Designing a minibinder against PTS glucose transporter subunit IIA

The target is subunit IIA of the bacterial PTS glucose transporter, part of a relay that phosphorylates incoming sugar. The site combines an N-terminal helix, a largely hydrophobic patch of strands, and neighboring loops and short helices bearing both polar and nonpolar side chains.

Target sequence: MSIFRKRRKATPLTIAAPVSGEIIDIADVPDPVFAGKHMGPGFAVAPVSGDFTSPIDGLVMLVAPTLHAVSLRADNGAEVLVHVGVDTVELKGEGFTAHVNEGDRVRTGDPLLSVDLDSIRPRVPSLISPVVVTNAAGFTISERSNDPASVLSVTAG

The binder has 79 residues and meets the target mainly through its third helix.

Starting design: SVDYDKEYEKVKKKFLEQVDKSEELKKNKKKLLKTFEKKFKKFRKEHKEEIKKFSSDELAEVLNKLNRRTIVFLFLQLH

Here is the predicted structure of the unmutated complex.
């Protein structure tokens, strides 16, 4: 259904931090695929809490079967991936609880995932959690802010 | 608009180039390509009538969007 929608110019999308913690440049994620922007430009958070919330108003496009990532689509057509930690697919859902399903509409701050950080911390290389725009071609993306309510602004064009 | 195979081959080439940029994706290239082909075959079958109505530019845009979403899907199976 959504694959046929054409991108439209709209109000800028504000991307919030999905979790409490230090906001980190995407280049400093200890995963070469994220750090090299192969999944797109964005930022990351070094989480101090396991309560991951939606960074945008939008539609839930994908919840990873192993519950470690959620992809969302904003009304302006930008697609945002929230990925918990590094190599967390290997946990096979242990330590994760999803609060959304594919097709749900969400607002910024709505619960997405609960993550037992203490349980997973010794099992993965890093808890640093990327947030990336996966369809960045055709959008203008602002410089990163340290304001967790408004880390990036993403405008079609 | 009727040259689906031409636009598909352009997108498939792009997919393979994207896979080759990551050593982790490259290790799984054969499996990823099988999934890519399955998703695009399903898309073509399910949307045969809509595809007939597309211009070449519209078809390219839709197939590129499907490619990008497919890459996200496959990346999450490995990461």
């Amino acid at each position: 259904m959504s694959i046929f929608r054409k991108r439209r110019k709209a109000t800028p999308l504000t991307i919030a931090a999905p979790v409490s913690g230090e906001i980190i440049d995407i280049a400093d994620v200890p995963d070469p695929v994220f750090a090299g922007k192969h999944m797109g430009p964005g930022f990351a958070v070094a989480p101090v809490s396991g309560d991951f919330t939606s960074p945008i108003d939008g539609l839930v496009m994908l919840v990873a079967p192993t519950l470690h990532a959620v992809s969302l689509r904003a009304d302006n057509g930008a697609e945002v991936l929230v990925h918990v930690g590094v190599d967390t697919v290997e946990l096979k859902g242990e330590g994760f609880t999803a609060h959304v399903n594919e097709g749900d509409r969400v607002r910024t701050g709505d619960p997405l995932l609960s993550v037992d950080l203490d349980s997973i911390r010794p099992r993965v290389p890093s808890l640093i959690s990327p947030v990336v725009v996966t369809n960045a071609a055709g959008f203008t993306i602002s410089e990163r802010s340290n304001d967790p309510a408004s880390v990036l602004s993403v405008t079609a064009g | 608009s009727v040259d689906y195979d031409k636009e598909y081959e352009k997108v498939k080439k792009k997919f393979l180039e994207q896979v080759d940029k990551s050593e982790e994706l490259k290790k799984n290239k054969k499996k990823l390509l099988k999934t890519f082909e399955k998703k695009f075959k399903k898309f073509r079958k399910e949307h045969k009538e809509e595809i007939k109505k597309f211009s070449s530019d519209e078809l390219a845009e839709v197939l590129n969007k499907l490619n990008r979403r497919t890459i996200v899907f496959l990346f999450l199976q490995l990461h």

All structures and outcomes here come from computed predictions and comparisons between them, not from measurements.

What does L66K/L76K/H79N do? Binder L66 rests on target I3, L76 on target A69 and L81, and H79 hydrogen-bonds through its backbone to target H83 and V89. The combination is predicted to weaken binding greatly. The variant cannot be placed reliably, perhaps because two charges now face hydrophobic surfaces.

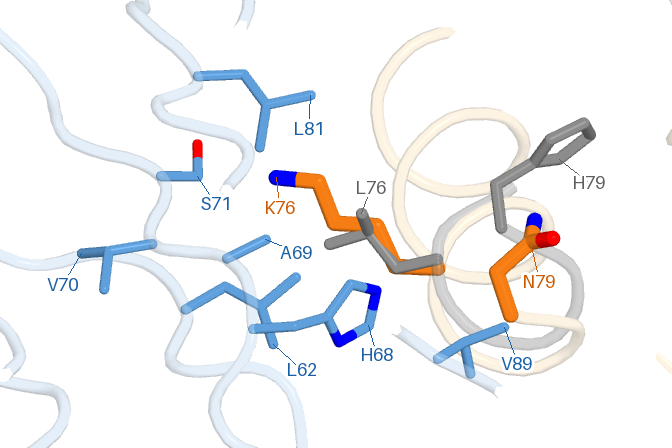
L76K and H79N, overlaid on the earlier pose near target A69, L81 and V89, with old side chains gray, new ones orange and target residues blue. In every panel, a dashed line is a polar contact in that particular model; the text follows the consensus of the predictions, so the two can differ.

How about R69H/H79D? Besides replacing H79, it removes an arginine that hydrogen-bonds to target S2, pairs with target E79 and lies near the like charge of target R73. It scores far below the start. No dependable pose emerges, and neither mutation can be blamed alone.

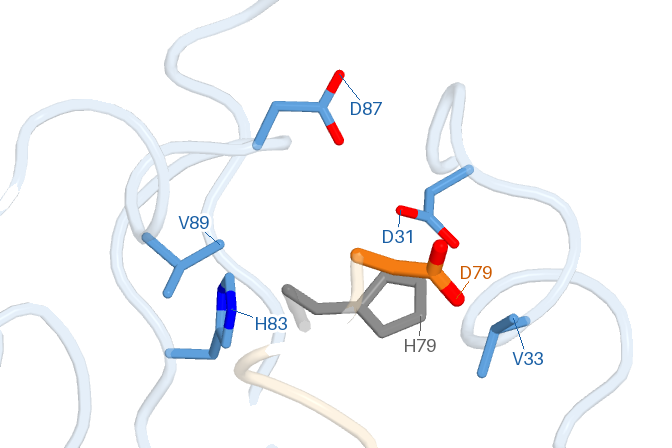
H79D near target D31, H83 and D87.

What follows from K65Y/V72W? Binder K65 touches target I3 and bonds to the backbone of target R5, while V72 sits against target M39 and T134. Predicted affinity falls sharply. The binding mode is uncertain, though the two large rings may crowd the interface.

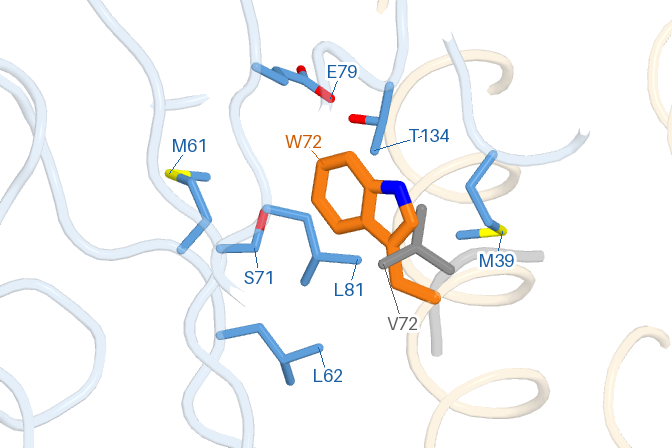
V72W beside target M39, L81 and T134.

What happens with F75K, which replaces a helix 3 ring lying against target V33, F34 and M39? Predicted binding is about unchanged, so the start remains the running best. The lysine still touches M39 and hydrogen-bonds to the backbone of target H38, while binder H79 gains a bond to target D31. These polar contacts may offset the lost packing.

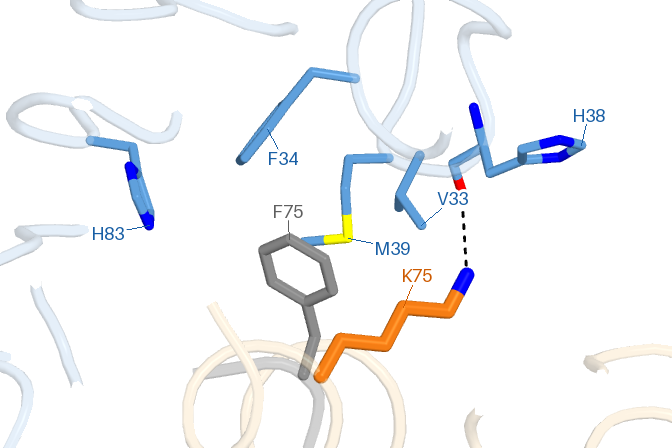
F75K among target V33, F34, H38 and M39.

How does L32A/F54L/L78Y compare? Binder L32, in helix 2, has no lasting target contact, loop residue F54 leans on target F4, and L78 grazes target V89. The set is computed to be favorable and becomes the running best. Contacts at these positions stay much the same and do not explain the gain, although elsewhere binder E58 now packs against target K6, and R69 against target M61.

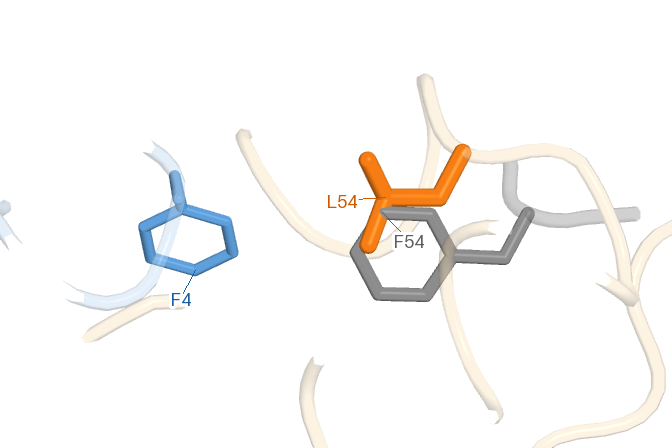
F54L next to target F4.

What if R69G/V72A trims two side chains? Binder R69 now contacts target I3, M61 and E79, and V72 meets target M39 and T134. The variant scores level with the running best and is not kept. Both small residues only brush target L62, but binder F73 and L76 settle against it and binder R68 pairs with target E79, so neighbors may compensate.

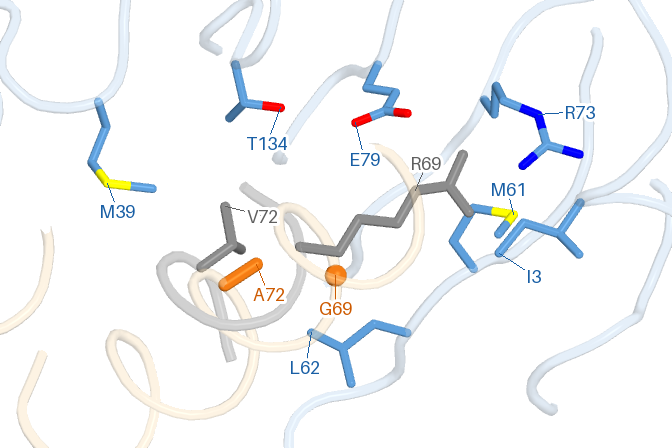
R69G and V72A near target M39, L62, E79 and T134.

Where does L54F/R68P lead, given that binder L54 touches target F4 and R68 touches target N135? The variant is expected to be a weaker binder. Both contacts survive, though binder E58 stops packing against target K6. Proline lacks the backbone NH that a helix uses and may strain helix 3, but the reversal at position 54 could also contribute.

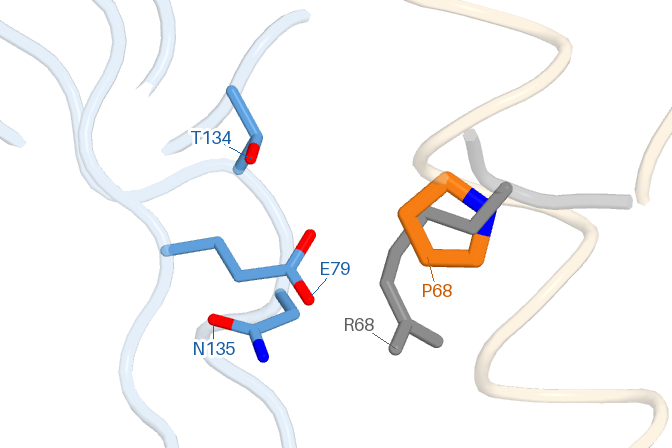
R68P beside target E79, T134 and N135.

And R69V/V72Y/F75S? These three binder residues line one face of helix 3, with target partners that include E79, T134 and F34, respectively. The combination is computed to be highly unfavorable. Without a trustworthy pose, we can only suspect crowding by the tyrosine or lost packing at the serine.

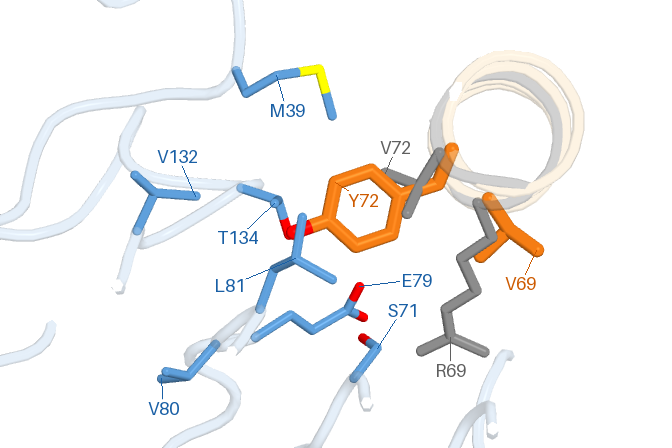
R69V and V72Y, overlaid on the earlier pose near target M39, E79 and T134.

What does K65Q do to a position that touches target I3 and bonds to the backbone of target R5? Predicted affinity falls. Glutamine keeps the I3 contact but loses the hydrogen bond, which suggests that lysine's longer reach and charged tip help hold the target's N-terminal segment.

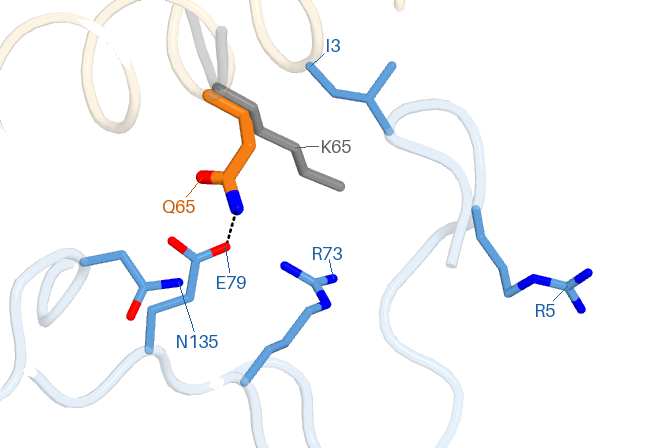
K65Q near target I3 and R5.

How does H47V/E58T/F75W fare? Binder H47 lies against target F4, E58 forms a salt bridge with target K6, and F75 covers target V33, F34 and M39. This trial scores far below the running best. It yields no reliable complex, so contacts cannot tell us which mutation matters.

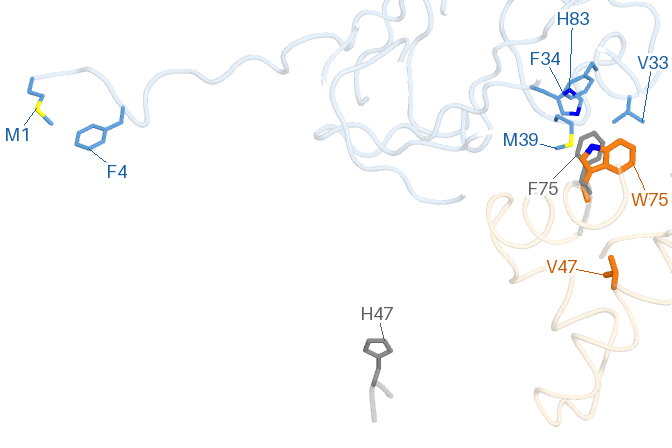
F75W and H47V with target F4, V33, F34 and M39.

What about L76Y alone, where the leucine nestles against target A69 and L81? It is predicted to weaken binding greatly. Tyrosine keeps both partners, adds target L62 and A64, and bonds to the backbone of target S71, yet binder H79 loses its backbone bond to target H68. The larger ring may displace the end of the helix, so extra contacts need not mean a better fit.

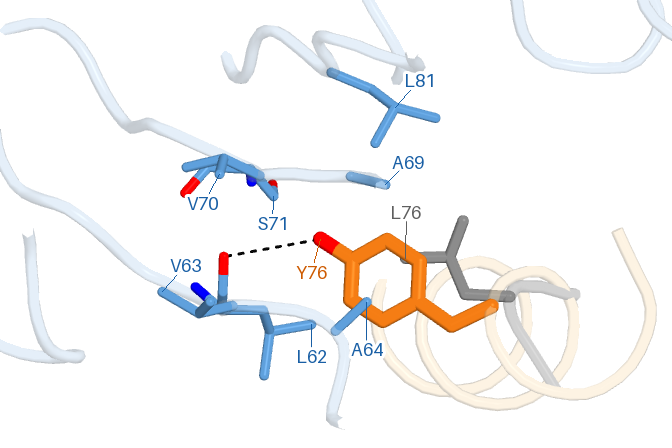
L76Y among target L62, A64, A69, S71 and L81.

What does R69H do by itself? The arginine touches target I3 and M61 and pairs with target E79, close to target R73. Predicted affinity rises, making this the running best. Histidine bonds to the backbone of target M61 and touches target L62, while binder R68 takes over the salt bridge. Less repulsion from R73, with some packing retained, is a plausible reason. In hindsight, H79D is the likelier liability in the second trial, although the background differs.

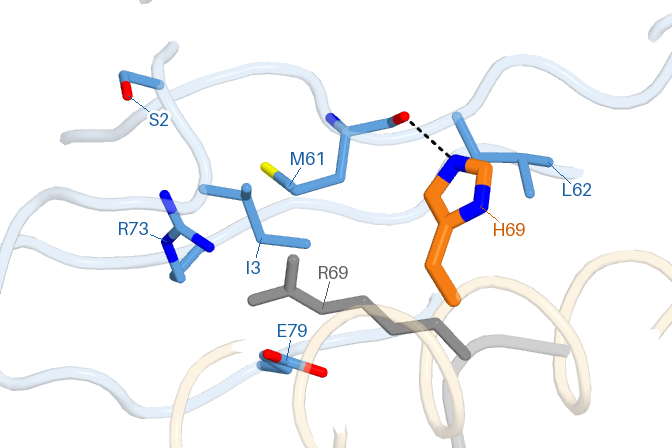
R69H near target M61, L62, R73 and E79.

What comes of F75N, a small amide in place of the ring on target V33, F34 and M39? The mutation is computed to be unfavorable. Asparagine reaches only M39. It probably gives up the packing without the compensating hydrogen bond that the longer lysine makes.

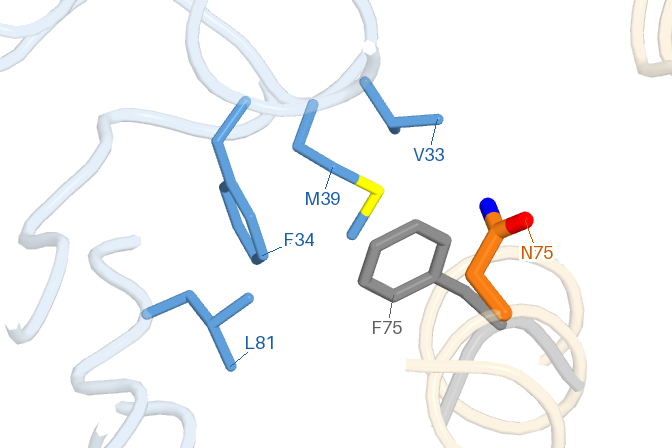
F75N beside target V33, F34 and M39.

What is the effect of E24K/A32L, at two helix 2 positions with no persistent target contact? The pair is predicted to strengthen binding and is carried forward. Binder K24 forms a salt bridge with target D87, and binder Q18 and K21 engage target H38, although H69 loses its bond to target M61 and R68 its salt bridge. L32 still has no steady partner. Charge complementarity is the likely reason, but the restored leucine might also stabilize the fold.

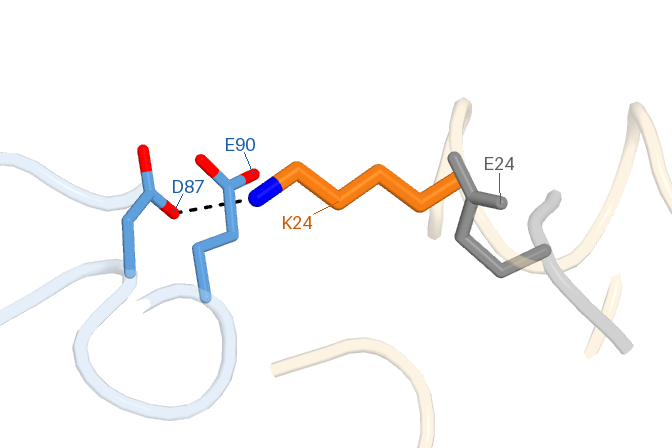
E24K near target D87 and E90.

How does R68H/F75R turn out, with binder R68 resting on target N135 and F75 on target V33, F34 and M39? Predicted affinity drops steeply. The new histidine bonds to target E79 and T134, but the arginine retains only M39, and binder Q18 and K21 let go of target H38. Those losses may outweigh the new bonds.

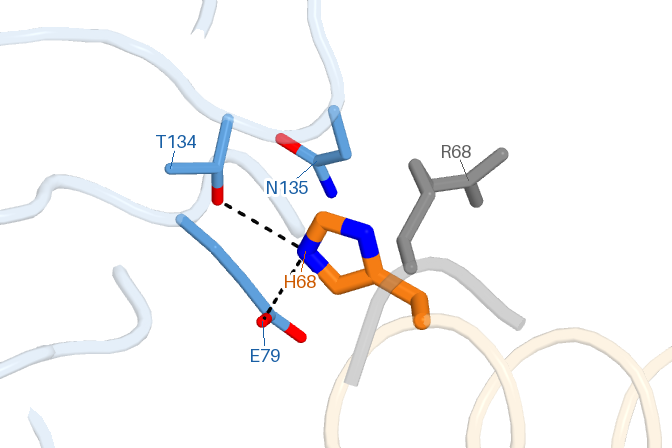
R68H beside target E79, T134 and N135.

What of E58L/V62E, where binder E58 only skims target K6 and V62 touches target F4? Predicted binding hardly moves, and the running best stays. The leucine has no steady contact, while the glutamate and binder H47 lie against target I3, suggesting some tolerance at this end of helix 3.

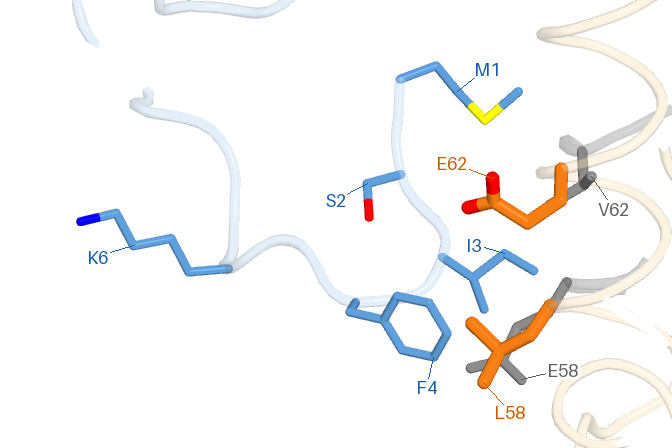
V62E and E58L near target I3, F4 and K6.

The best design overall is E24K/F54L/R69H/L78Y, with position 32 back at leucine. It is expected to be a far stronger binder than the start, and its interface is modelled with confidence.

Final design: SVDYDKEYEKVKKKFLEQVDKSEKLKKNKKKLLKTFEKKFKKFRKEHKEEIKKLSSDELAEVLNKLNRHTIVFLFLQYH

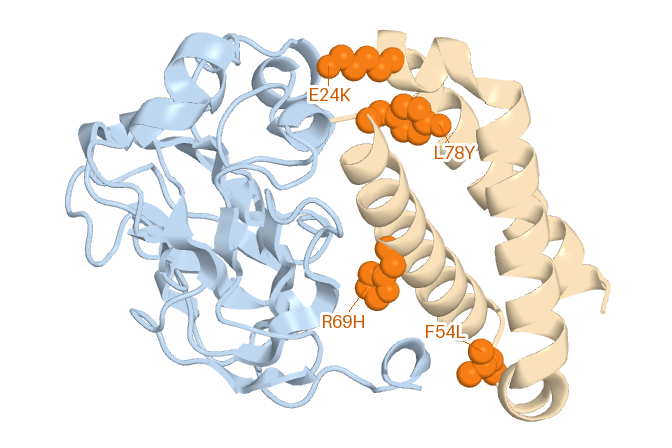
The final complex, with the target pale blue, the binder pale orange and side chains that differ from the start as orange spheres.

So what does this target want? The predictions favor a hydrophobic face on binder helix 3, with I71 on target M39, V72 on target T134, F73 on target L62, and leucine rather than tyrosine at 76, against target A69 and L81. Phenylalanine suits binder position 75, over target V33, F34 and M39; lysine scores about the same in the starting design, whereas asparagine scores lower in a later one. Binder F43, H47, L54 and L66 gather around target I3 and F4, with K65 holding the nearby backbone.

Among polar positions, the predictions favor histidine over arginine at binder 69, near target E79 and R73, and probably lysine at 24, facing target D87. They disfavor glutamine at 65. Less certainly, because these mutations come only in groups, they argue against proline at 68, large rings at 72, lysine at 66 or 76, and aspartate at 79.